Researcher: The target is a response regulator transcription factor from Streptosporangiaceae, possibly just one domain: MASSIAVSDRDLNILTLLAAGFSTELIARHLYVSKPTAAEHCGRLFARFGCKNRTELVAYAYAHGLLETGVWPPHAARQAQQRTWAETLP

The starting antibody Fv is: VH: EVQLQQSGPELVKPGASVKISCKASGYTFTNDAINWVKQSHGKSLEWIGDIVTGNGYTSYNQKFKARATLTVDKSSSTAYMELRSLTSEDSAVYYCVKDSRLTPYAPTMEVWGTGTTVTVSS VL: DIVMTQSPASLAVSLGQRATISCRASKSLPAAYALLLHWYQQKPGQPPKLLIYLISNLASGVPVRFSGSGSGTDFTLNIHPVEEEDVATYYCQHIDDDPITFGSGTKLEIK

Here is the predicted structure of the unmutated complex.
Amino acid sequence: MASSIAVSDRDLNILTLLAAGFSTELIARHLYVSKPTAAEHCGRLFARFGCKNRTELVAYAYAHGLLETGVWPPHAARQAQQRTWAETLP
Amino acid sequence: EVQLQQSGPELVKPGASVKISCKASGYTFTNDAINWVKQSHGKSLEWIGDIVTGNGYTSYNQKFKARATLTVDKSSSTAYMELRSLTSEDSAVYYCVKDSRLTPYAPTMEVWGTGTTVTVSS
Amino acid sequence: DIVMTQSPASLAVSLGQRATISCRASKSLPAAYALLLHWYQQKPGQPPKLLIYLISNLASGVPVRFSGSGSGTDFTLNIHPVEEEDVATYYCQHIDDDPITFGSGTKLEIK
């Protein structure tokens, strides 16, 4: 089922890294931020989607079409990227 | 084109400090990181640490954390590494390296500086 | 800490033949972390140069005679056919939480 939930490209990247099993340290390195700042970004995603941990958030992301199924390594679904464009415009 | 020009060779005595500069050209410091890598004579490479150019956040290899300090000067697009309490084991070539997001995962060390030879003599 | 062991330490290969360089991780890597394996070429008197990233992707300007493969703990750089300009030392690199680690290097010579 295609998702109507809009997320930014940054959020899709974080979801991708979480689904790949990367630590907060590697997420911080990818984002060029401190580890506490990366943790803060992850926490905002948990809160936004009502998820209590990484496992629930990743499952939610796949169930709602934010991440492409059937591929390894994980990456964002094309339709999710299109929707984040339309909704997250400044 | 992106280039990293490093300061010239250093000859120092044991116990001293050295501060190496790494001046970027072809881009300005933005949201990226500068890594520092030690190459022992003729051989192995060791990651010392990195510094995020936009905010100065640093990460260090535990082996070097007590003796190394990484800084940046955004106005001059220059990164610095200071290494203190030098011993003969610190004689090496030191590189600064700009990473790039070639992938959606961890950044990859792409642009290497010219290298700075440090010789610690007793 | 992960130790990356390269073999051989040096090899001599005839022009036009195949050179095979191995890089082995000291412990099993999680699937996505195993992807963070890169190769660098260092010609005499020069800084290292990124050759291959994410196991098998050629960096810009790298000829197709270079290839990378591997999974789990075992990774390979192949050069075929070997050309004279390939005389260099080759390093693998793995990125983990901390620290980033390099292999010990493999020196390629033409015999």
């Amino acid at each position: 089922m295609a998702s109507s939930i809009a997320v930014s490209d940054r959020d899709l990247n974080i979801l991708t890294l979480l689904a790949a099993g990367f630590s907060t340290e590697l997420i911080a390195r990818h984002l060029y931020v401190s580890k506490p700042t990366a943790a803060e970004h992850c926490g905002r995603l948990f809160a936004r989607f009502g998820c209590k941990n990484r496992t629930e958030l990743v499952a939610y992301a796949y169930a709602h079409g934010l991440l492409e199924t059937g591929v390894w390594p994980p990456h964002a679904a094309r339709q999710a990227q299109q929707r984040t464009w339309a909704e997250t415009l400044p | 084109e992106v280039q990293l020009q490093q300061s010239g060779p250093e000859l120092v005595k044991p116990g001293a400090s050295v501060k190496i500069s790494c001046k970027a050209s072809g881009y300005t410091f933005t949201n990226d990181a500068i890594n520092w890598v030690k190459q022992s004579h003729g051989k192995s490479l060791e990651w010392i640490g990195d510094i995020v150019t936009g905010n100065g956040y640093t990460s260090y290899n535990q082996k070097f954390k007590a003796r190394a300090t990484l800084t940046v000067d955004k106005s001059s697009s220059t990164a610095y590494m200071e290494l203190r309490s030098l011993t003969s084991e610190d004689s090496a070539v030191y590189y600064c390296v700009k990473d790039s997001r070639l992938t959606p995962y961890a950044p990859t060390m792409e642009v290497w500086g010219t290298g700075t030879t440090v010789t610690v003599s007793s | 800490d992960i130790v990356m062991t390269q073999s051989p330490a040096s090899l001599a290969v005839s022009l036009g033949q195949r050179a095979t360089i191995s890089c082995r991780a000291s412990k099993s890597l999680p699937a996505a972390y195993a992807l963070l394996l890169h190769w660098y070429q260092q010609k005499p008197g020069q800084p290292p140069k990124l050759l291959i990233y994410l196991i098998s992707n050629l960096a810009s300007g790298v000829p197709v005679r270079f290839s990378g493969s591997g999974s789990g703990t075992d990774f390979t750089l192949n050069i075929h056919p070997v050309e004279e300009e390939d005389v260099a030392t080759y390093y693998c690199q793995h990125i983990d939480d901390d620290p980033i680690t390099f292999g010990s290097g493999t020196k390629l010579e033409i015999k």

Where does it sit?

Modeller: On a patch of helices and loops. The heavy chain surrounds target Y32 and reaches R29 and H30, while the light chain covers target F22, S23, L26 and W72. Numbering is sequential along each chain; antibody residues are marked heavy or light, and unmarked ones are the target's. All structures and binding outcomes here are computed, not measured.

Researcher: Does heavy R101H make the antibody bind better?

Modeller: No, predicted binding stays about the same. Histidine keeps arginine's hydrogen bond to the H30 backbone and its packing against H30 and Y32, so the long, charged side chain seems dispensable here. The starting sequence remains the working design.

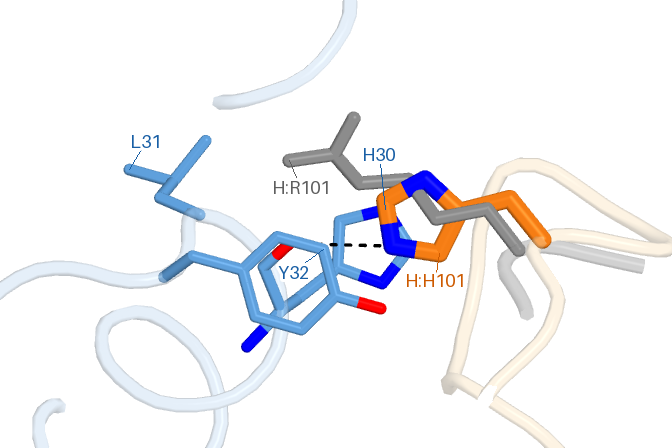
Heavy R101H beside target H30, L31 and Y32, with the old side chain gray, the new one orange and target residues blue. Dashes in these pictures mark polar contacts in a single prediction; the text goes by what most predictions agree on, which may be fewer bonds.

Researcher: If the working design acquires heavy P107T and light A31P, which way does binding move?

Modeller: Upward, most likely, and both are kept. Heavy T107 touches H30 but gives up proline's contacts with R29 and Y32, while light P31 meets W72 as alanine did. The contacts don't explain the gain.

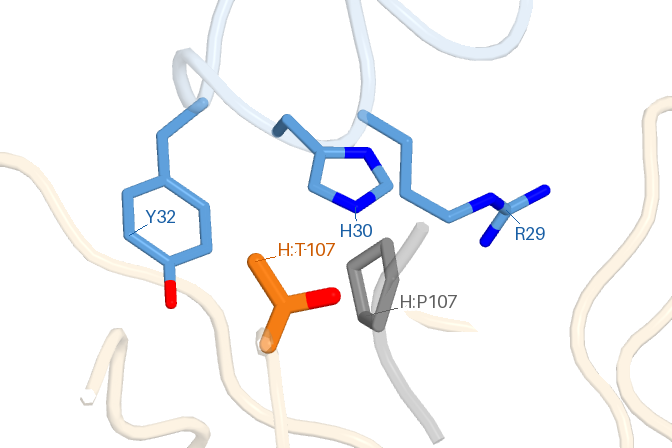
Heavy P107T with target R29, H30 and Y32.

Researcher: Would heavy S100T hurt the grip?

Modeller: No, it is predicted to improve it, and joins the working design. Either residue only grazes Y32, but the heavy R101 backbone now hydrogen-bonds to Y32, heavy T107 reaches Y32, and heavy P104 meets N13. Threonine's branched side chain may settle CDR-H3 into a better shape.

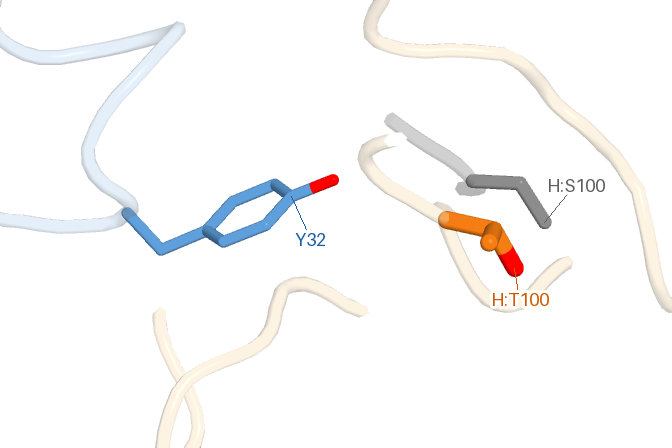
Heavy S100T with target Y32.

Researcher: Should I expect heavy D50G, heavy T100Y and light D96N to leave binding intact?

Modeller: Expect a change for the worse. Glycine removes heavy D50's salt bridge to R29, while the other two positions remain marginal contacts. The lost charge pair is a plausible cause, though it isn't isolated.

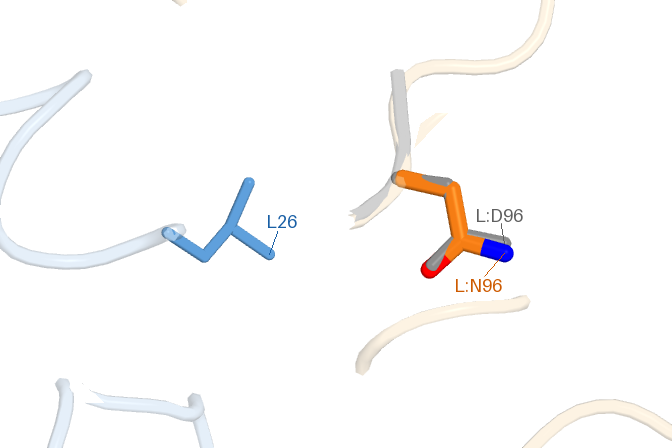
Light D96N with target L26.

Researcher: Do heavy S59P, heavy Y105A and light Y33W improve binding?

Modeller: No, predicted binding is far worse, with no reliable placement of the antibody. Heavy Y105 had nestled against T16, L17, A20, F22 and P73, and light Y33 had hydrogen-bonded to S23. Alanine lacks the former's ring and tryptophan the latter's hydroxyl, so either could matter, as could the proline.

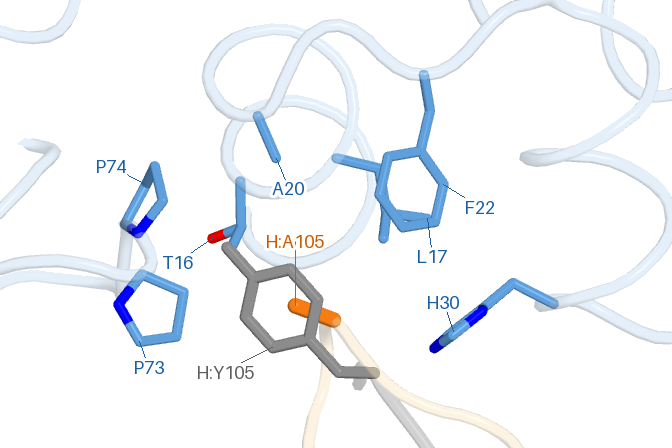
Heavy Y105A with target T16, L17, A20, F22, H30, P73 and P74.

Researcher: Which direction would light A34S take binding?

Modeller: Probably nowhere. Neither side chain makes lasting contact with the target, and the working design keeps alanine.

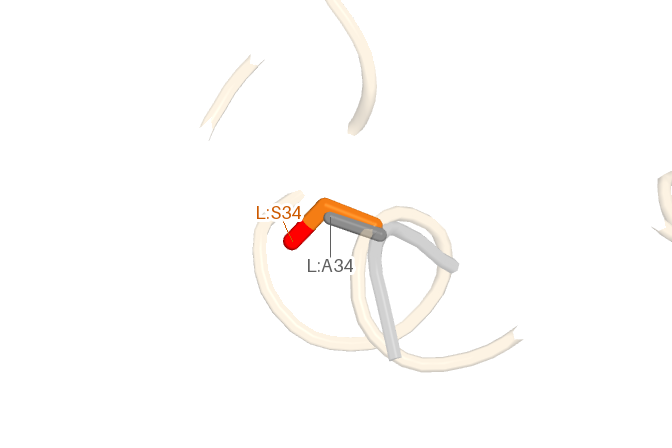
Light A34S, with no target residue close enough to draw.

Researcher: Would heavy T107P, restoring the proline, hurt?

Modeller: Yes, it is predicted to weaken binding. Proline regains R29, but the heavy R101 backbone bond to Y32 disappears, as do heavy P104's contact with N13 and heavy Y57's with P36. Threonine stays, perhaps because it lets the loop sit better.

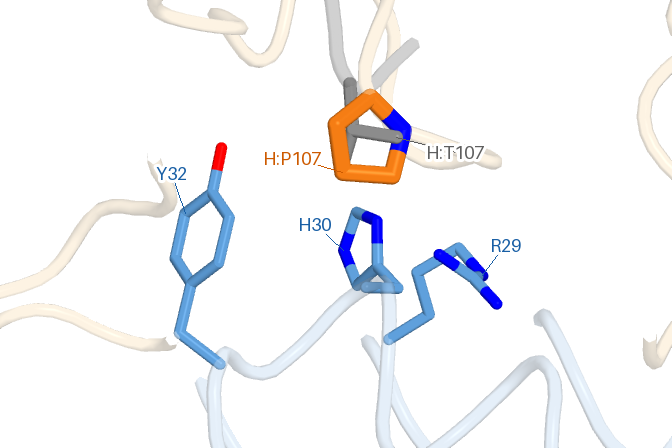
Heavy T107P with target R29, H30 and Y32.

Researcher: Does light D97A leave binding intact, or change it?

Modeller: It changes it, much for the worse in the prediction. Aspartate hydrogen-bonds to S23, despite lying near the like-charged E25. Alanine rests against E25 and L26 and makes a backbone bond to R29, but both this position and light Y33 lose a hydrogen bond to S23. That polar network apparently outweighs any repulsion.

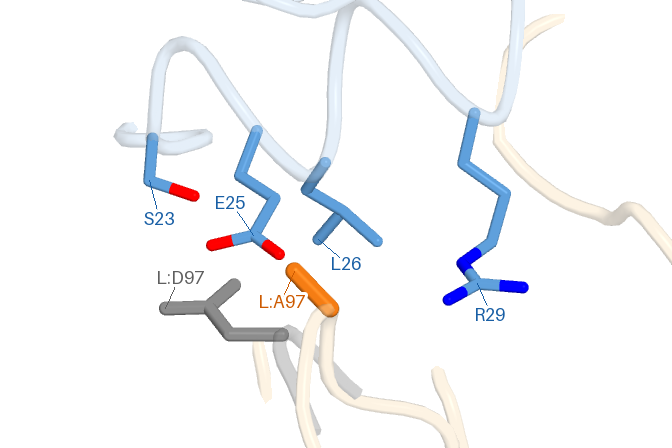
Light D97A with target S23, E25, L26 and R29.

Researcher: Is binding better with heavy V52Y, heavy D99Y and heavy P104N?

Modeller: No, it is predicted to be worse. Heavy Y52 extends to V33 and S34, and heavy N104 hydrogen-bonds to N13, but heavy A33 loses Y32. The added rings may crowd Y32, though blame can't be assigned.

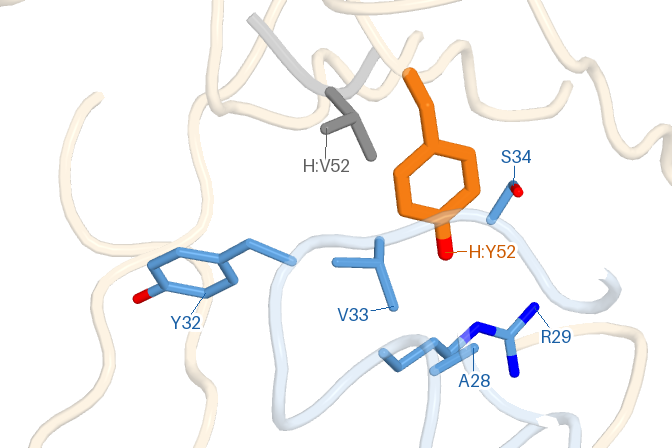
Heavy V52Y with target A28, R29, Y32, V33 and S34.

Researcher: Suppose the working design takes heavy E110D. Where does binding go?

Modeller: It most likely stays flat. Neither acid engages the target steadily, and glutamate remains.

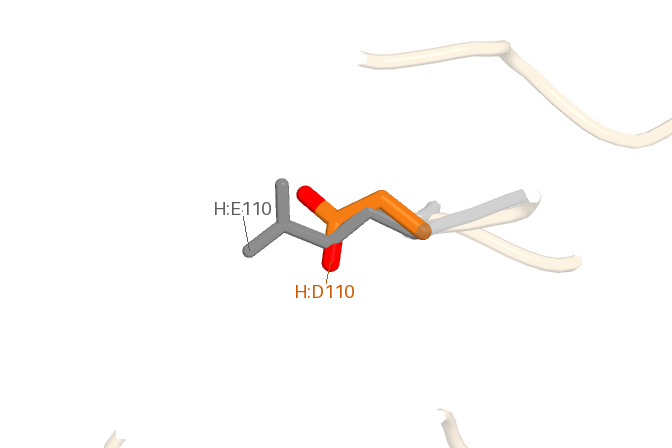
Heavy E110D, with no target residue close enough to draw.

Researcher: Would heavy R101L, heavy T107L and light L35V loosen the hold?

Modeller: Yes, modelled binding weakens. Heavy L107 lies against R29, H30 and Y32, but heavy L101 lacks arginine's hydrogen bonds to H30 and Y32, and the shorter light V35 no longer reaches P73. The new nonpolar contact seems not to repay those losses.

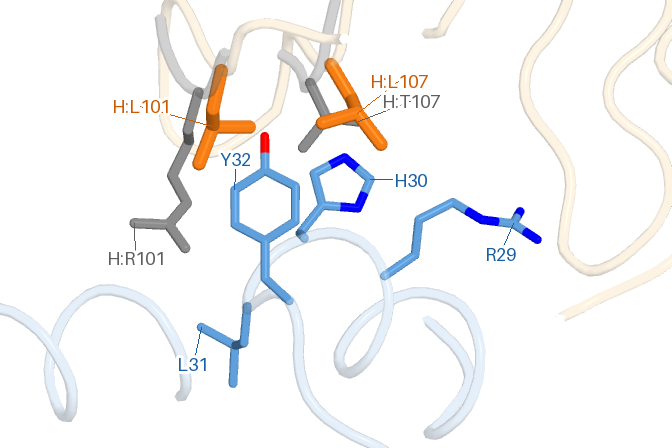
Heavy T107L and heavy R101L with target R29, H30, L31 and Y32.

Researcher: Should binding stay intact with heavy D50K, heavy Y105W and light D97E?

Modeller: No, it is predicted to fall sharply, and no dependable pose emerges. Lysine puts a positive charge where aspartate paired with R29, tryptophan enlarges the ring against F22, and glutamate lengthens the side chain bonded to S23. Any could contribute.

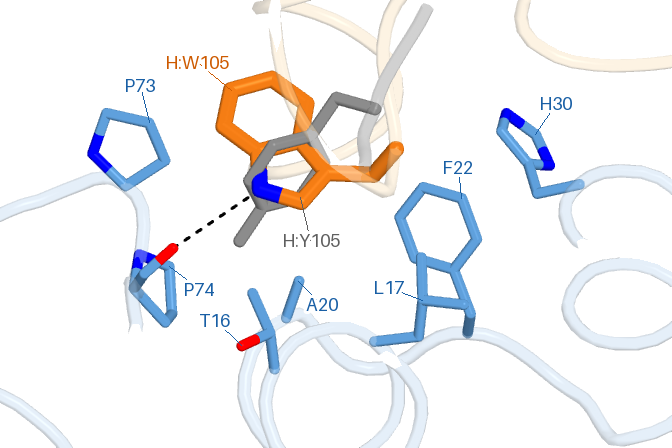
Heavy Y105W with target T16, L17, A20, F22, H30, P73 and P74.

Researcher: Does heavy Y57L help?

Modeller: No, predicted binding drops. Tyrosine spans S34 and P36, whereas leucine meets V33 and S34. New hydrogen bonds to Y32 appear elsewhere, but the heavy R101 backbone bond goes, and light A32 loses W72. The ring may help keep the antibody aligned.

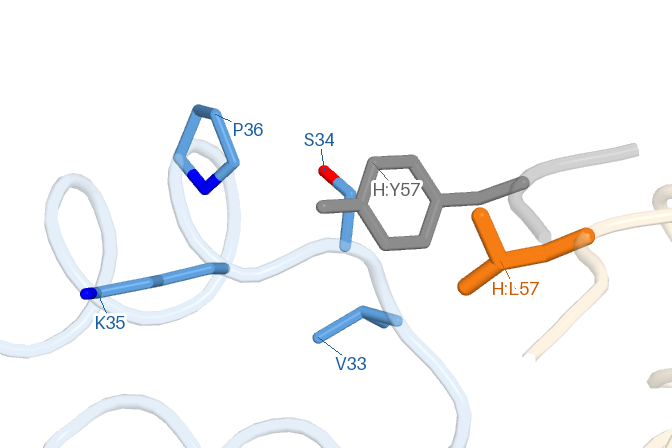
Heavy Y57L with target V33, S34, K35 and P36.

Researcher: With heavy I34M, heavy P104V and light P99T, which way does binding move?

Modeller: Upward, most likely, and all three enter the working design. Proline touched only N13, while heavy V104 also covers T16 and L17. Heavy M34 makes no steady contact and light T99 just brushes R29. Elsewhere, heavy D99 hydrogen-bonds to Y32 and light I100 meets R29. Valine's wider nonpolar contact is a plausible contributor, but isn't isolated.

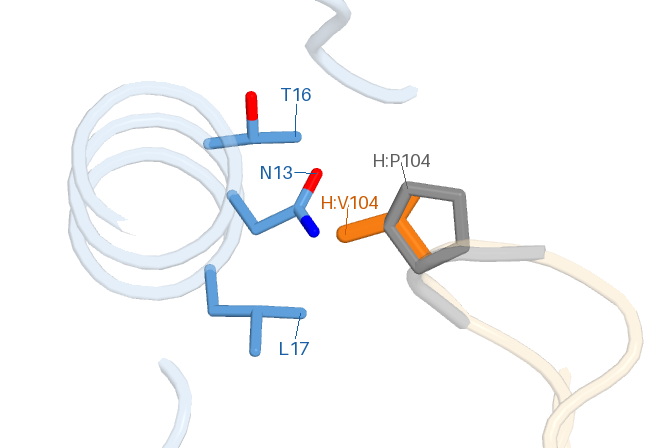
Heavy P104V with target N13, T16 and L17.

Researcher: Would light I95L hurt?

Modeller: No, predicted binding holds steady. Isoleucine skims L26 and R29, and leucine only R29, so little seems at stake. Isoleucine stays.

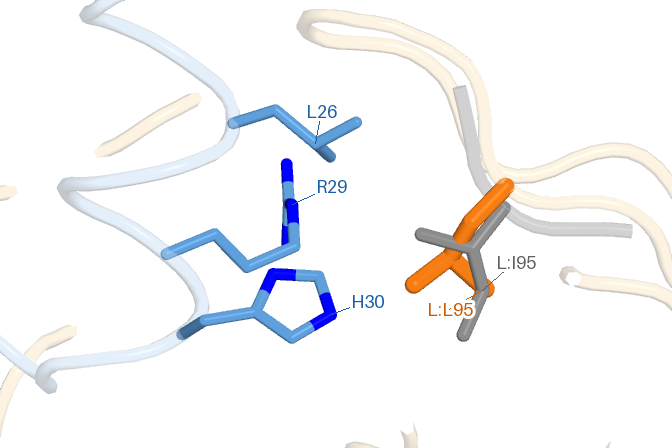
Light I95L with target L26, R29 and H30.

Researcher: Should I expect heavy Y105W alone to change binding?

Modeller: Yes, for the worse in the model. Tryptophan keeps the hydrogen bonds to H30 and P74 and most of the packing, but loses L17, and heavy D99's bond to Y32 goes too. The larger ring probably fits less neatly.

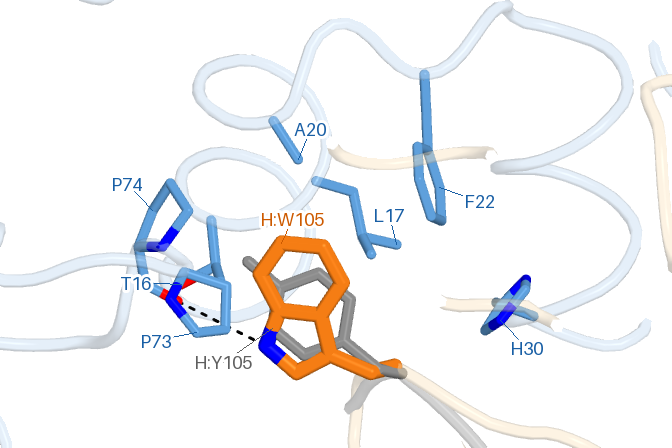
Heavy Y105W with target T16, L17, A20, F22, H30, P73 and P74.

Researcher: Does light I100V improve binding?

Modeller: No, predicted binding is about the same. The shorter valine largely withdraws from R29, suggesting that this contact matters little. The working design keeps isoleucine.

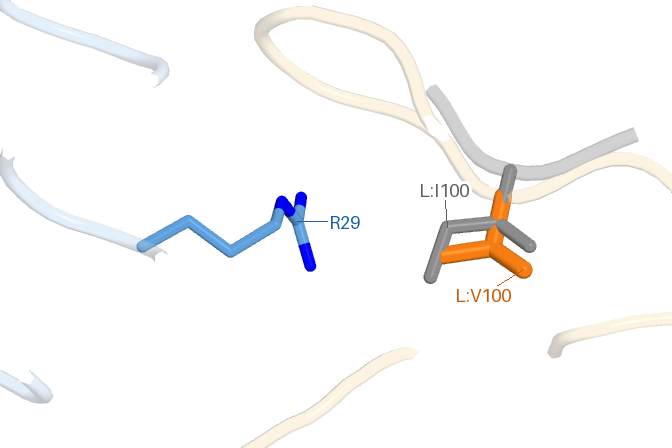
Light I100V with target R29.

Researcher: And if it acquires heavy N31V, heavy Y105N and light T99I?

Modeller: Binding most likely goes far down. Heavy N105 keeps only the backbone bond to H30, and heavy V104 loses T16 and L17. The other two positions stay peripheral, so the missing ring is the likeliest cause, though not a proven one.

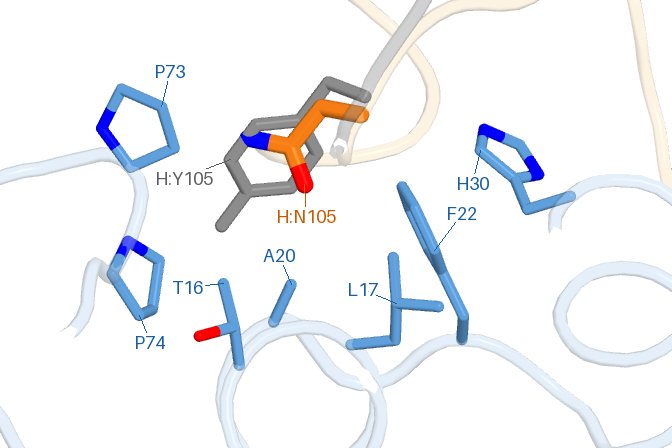
Heavy Y105N with target T16, L17, A20, F22, H30, P73 and P74.

Researcher: Which design is best overall?

Modeller: The one carrying heavy I34M, S100T, P104V and P107T with light A31P and P99T. It is predicted to bind far better than the start, with a confidently modelled interface: VH: EVQLQQSGPELVKPGASVKISCKASGYTFTNDAMNWVKQSHGKSLEWIGDIVTGNGYTSYNQKFKARATLTVDKSSSTAYMELRSLTSEDSAVYYCVKDTRLTVYATTMEVWGTGTTVTVSS VL: DIVMTQSPASLAVSLGQRATISCRASKSLPPAYALLLHWYQQKPGQPPKLLIYLISNLASGVPVRFSGSGSGTDFTLNIHPVEEEDVATYYCQHIDDDTITFGSGTKLEIK

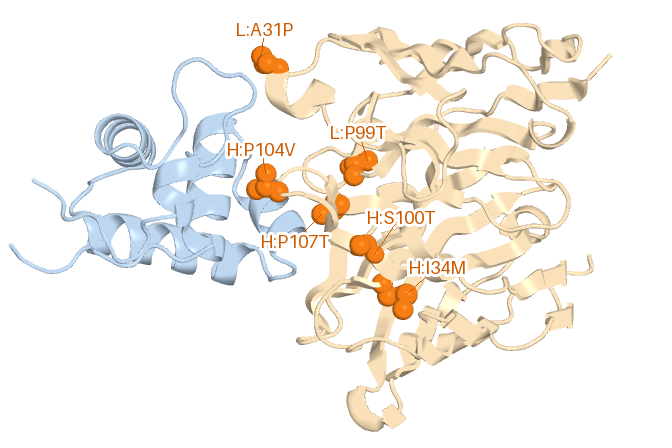
The final complex, with the target pale blue, the antibody pale orange and side chains that differ from the start as orange spheres.

Researcher: What does this target want from a binder?

Modeller: The predictions favor tyrosine at heavy 105, filling the surface formed by T16, L17, A20, F22, P73 and P74, with valine beside it at heavy 104. They favor threonines at heavy 100 and 107, probably for loop shape, and tyrosine at heavy 57 against S34.

On the polar side, they favor aspartate at light 97, which shares S23 with light Y33. The evidence is less direct for heavy D50 opposite R29, and for a hydrogen-bond donor at heavy 101 facing the H30 backbone.

Avoid resizing heavy Y105 or stripping the bonds to S23, and be wary of removing the acid near R29 or crowding Y32. Conservative substitutions at the fringe leave predicted binding about the same, and extra contacts alone don't guarantee a gain.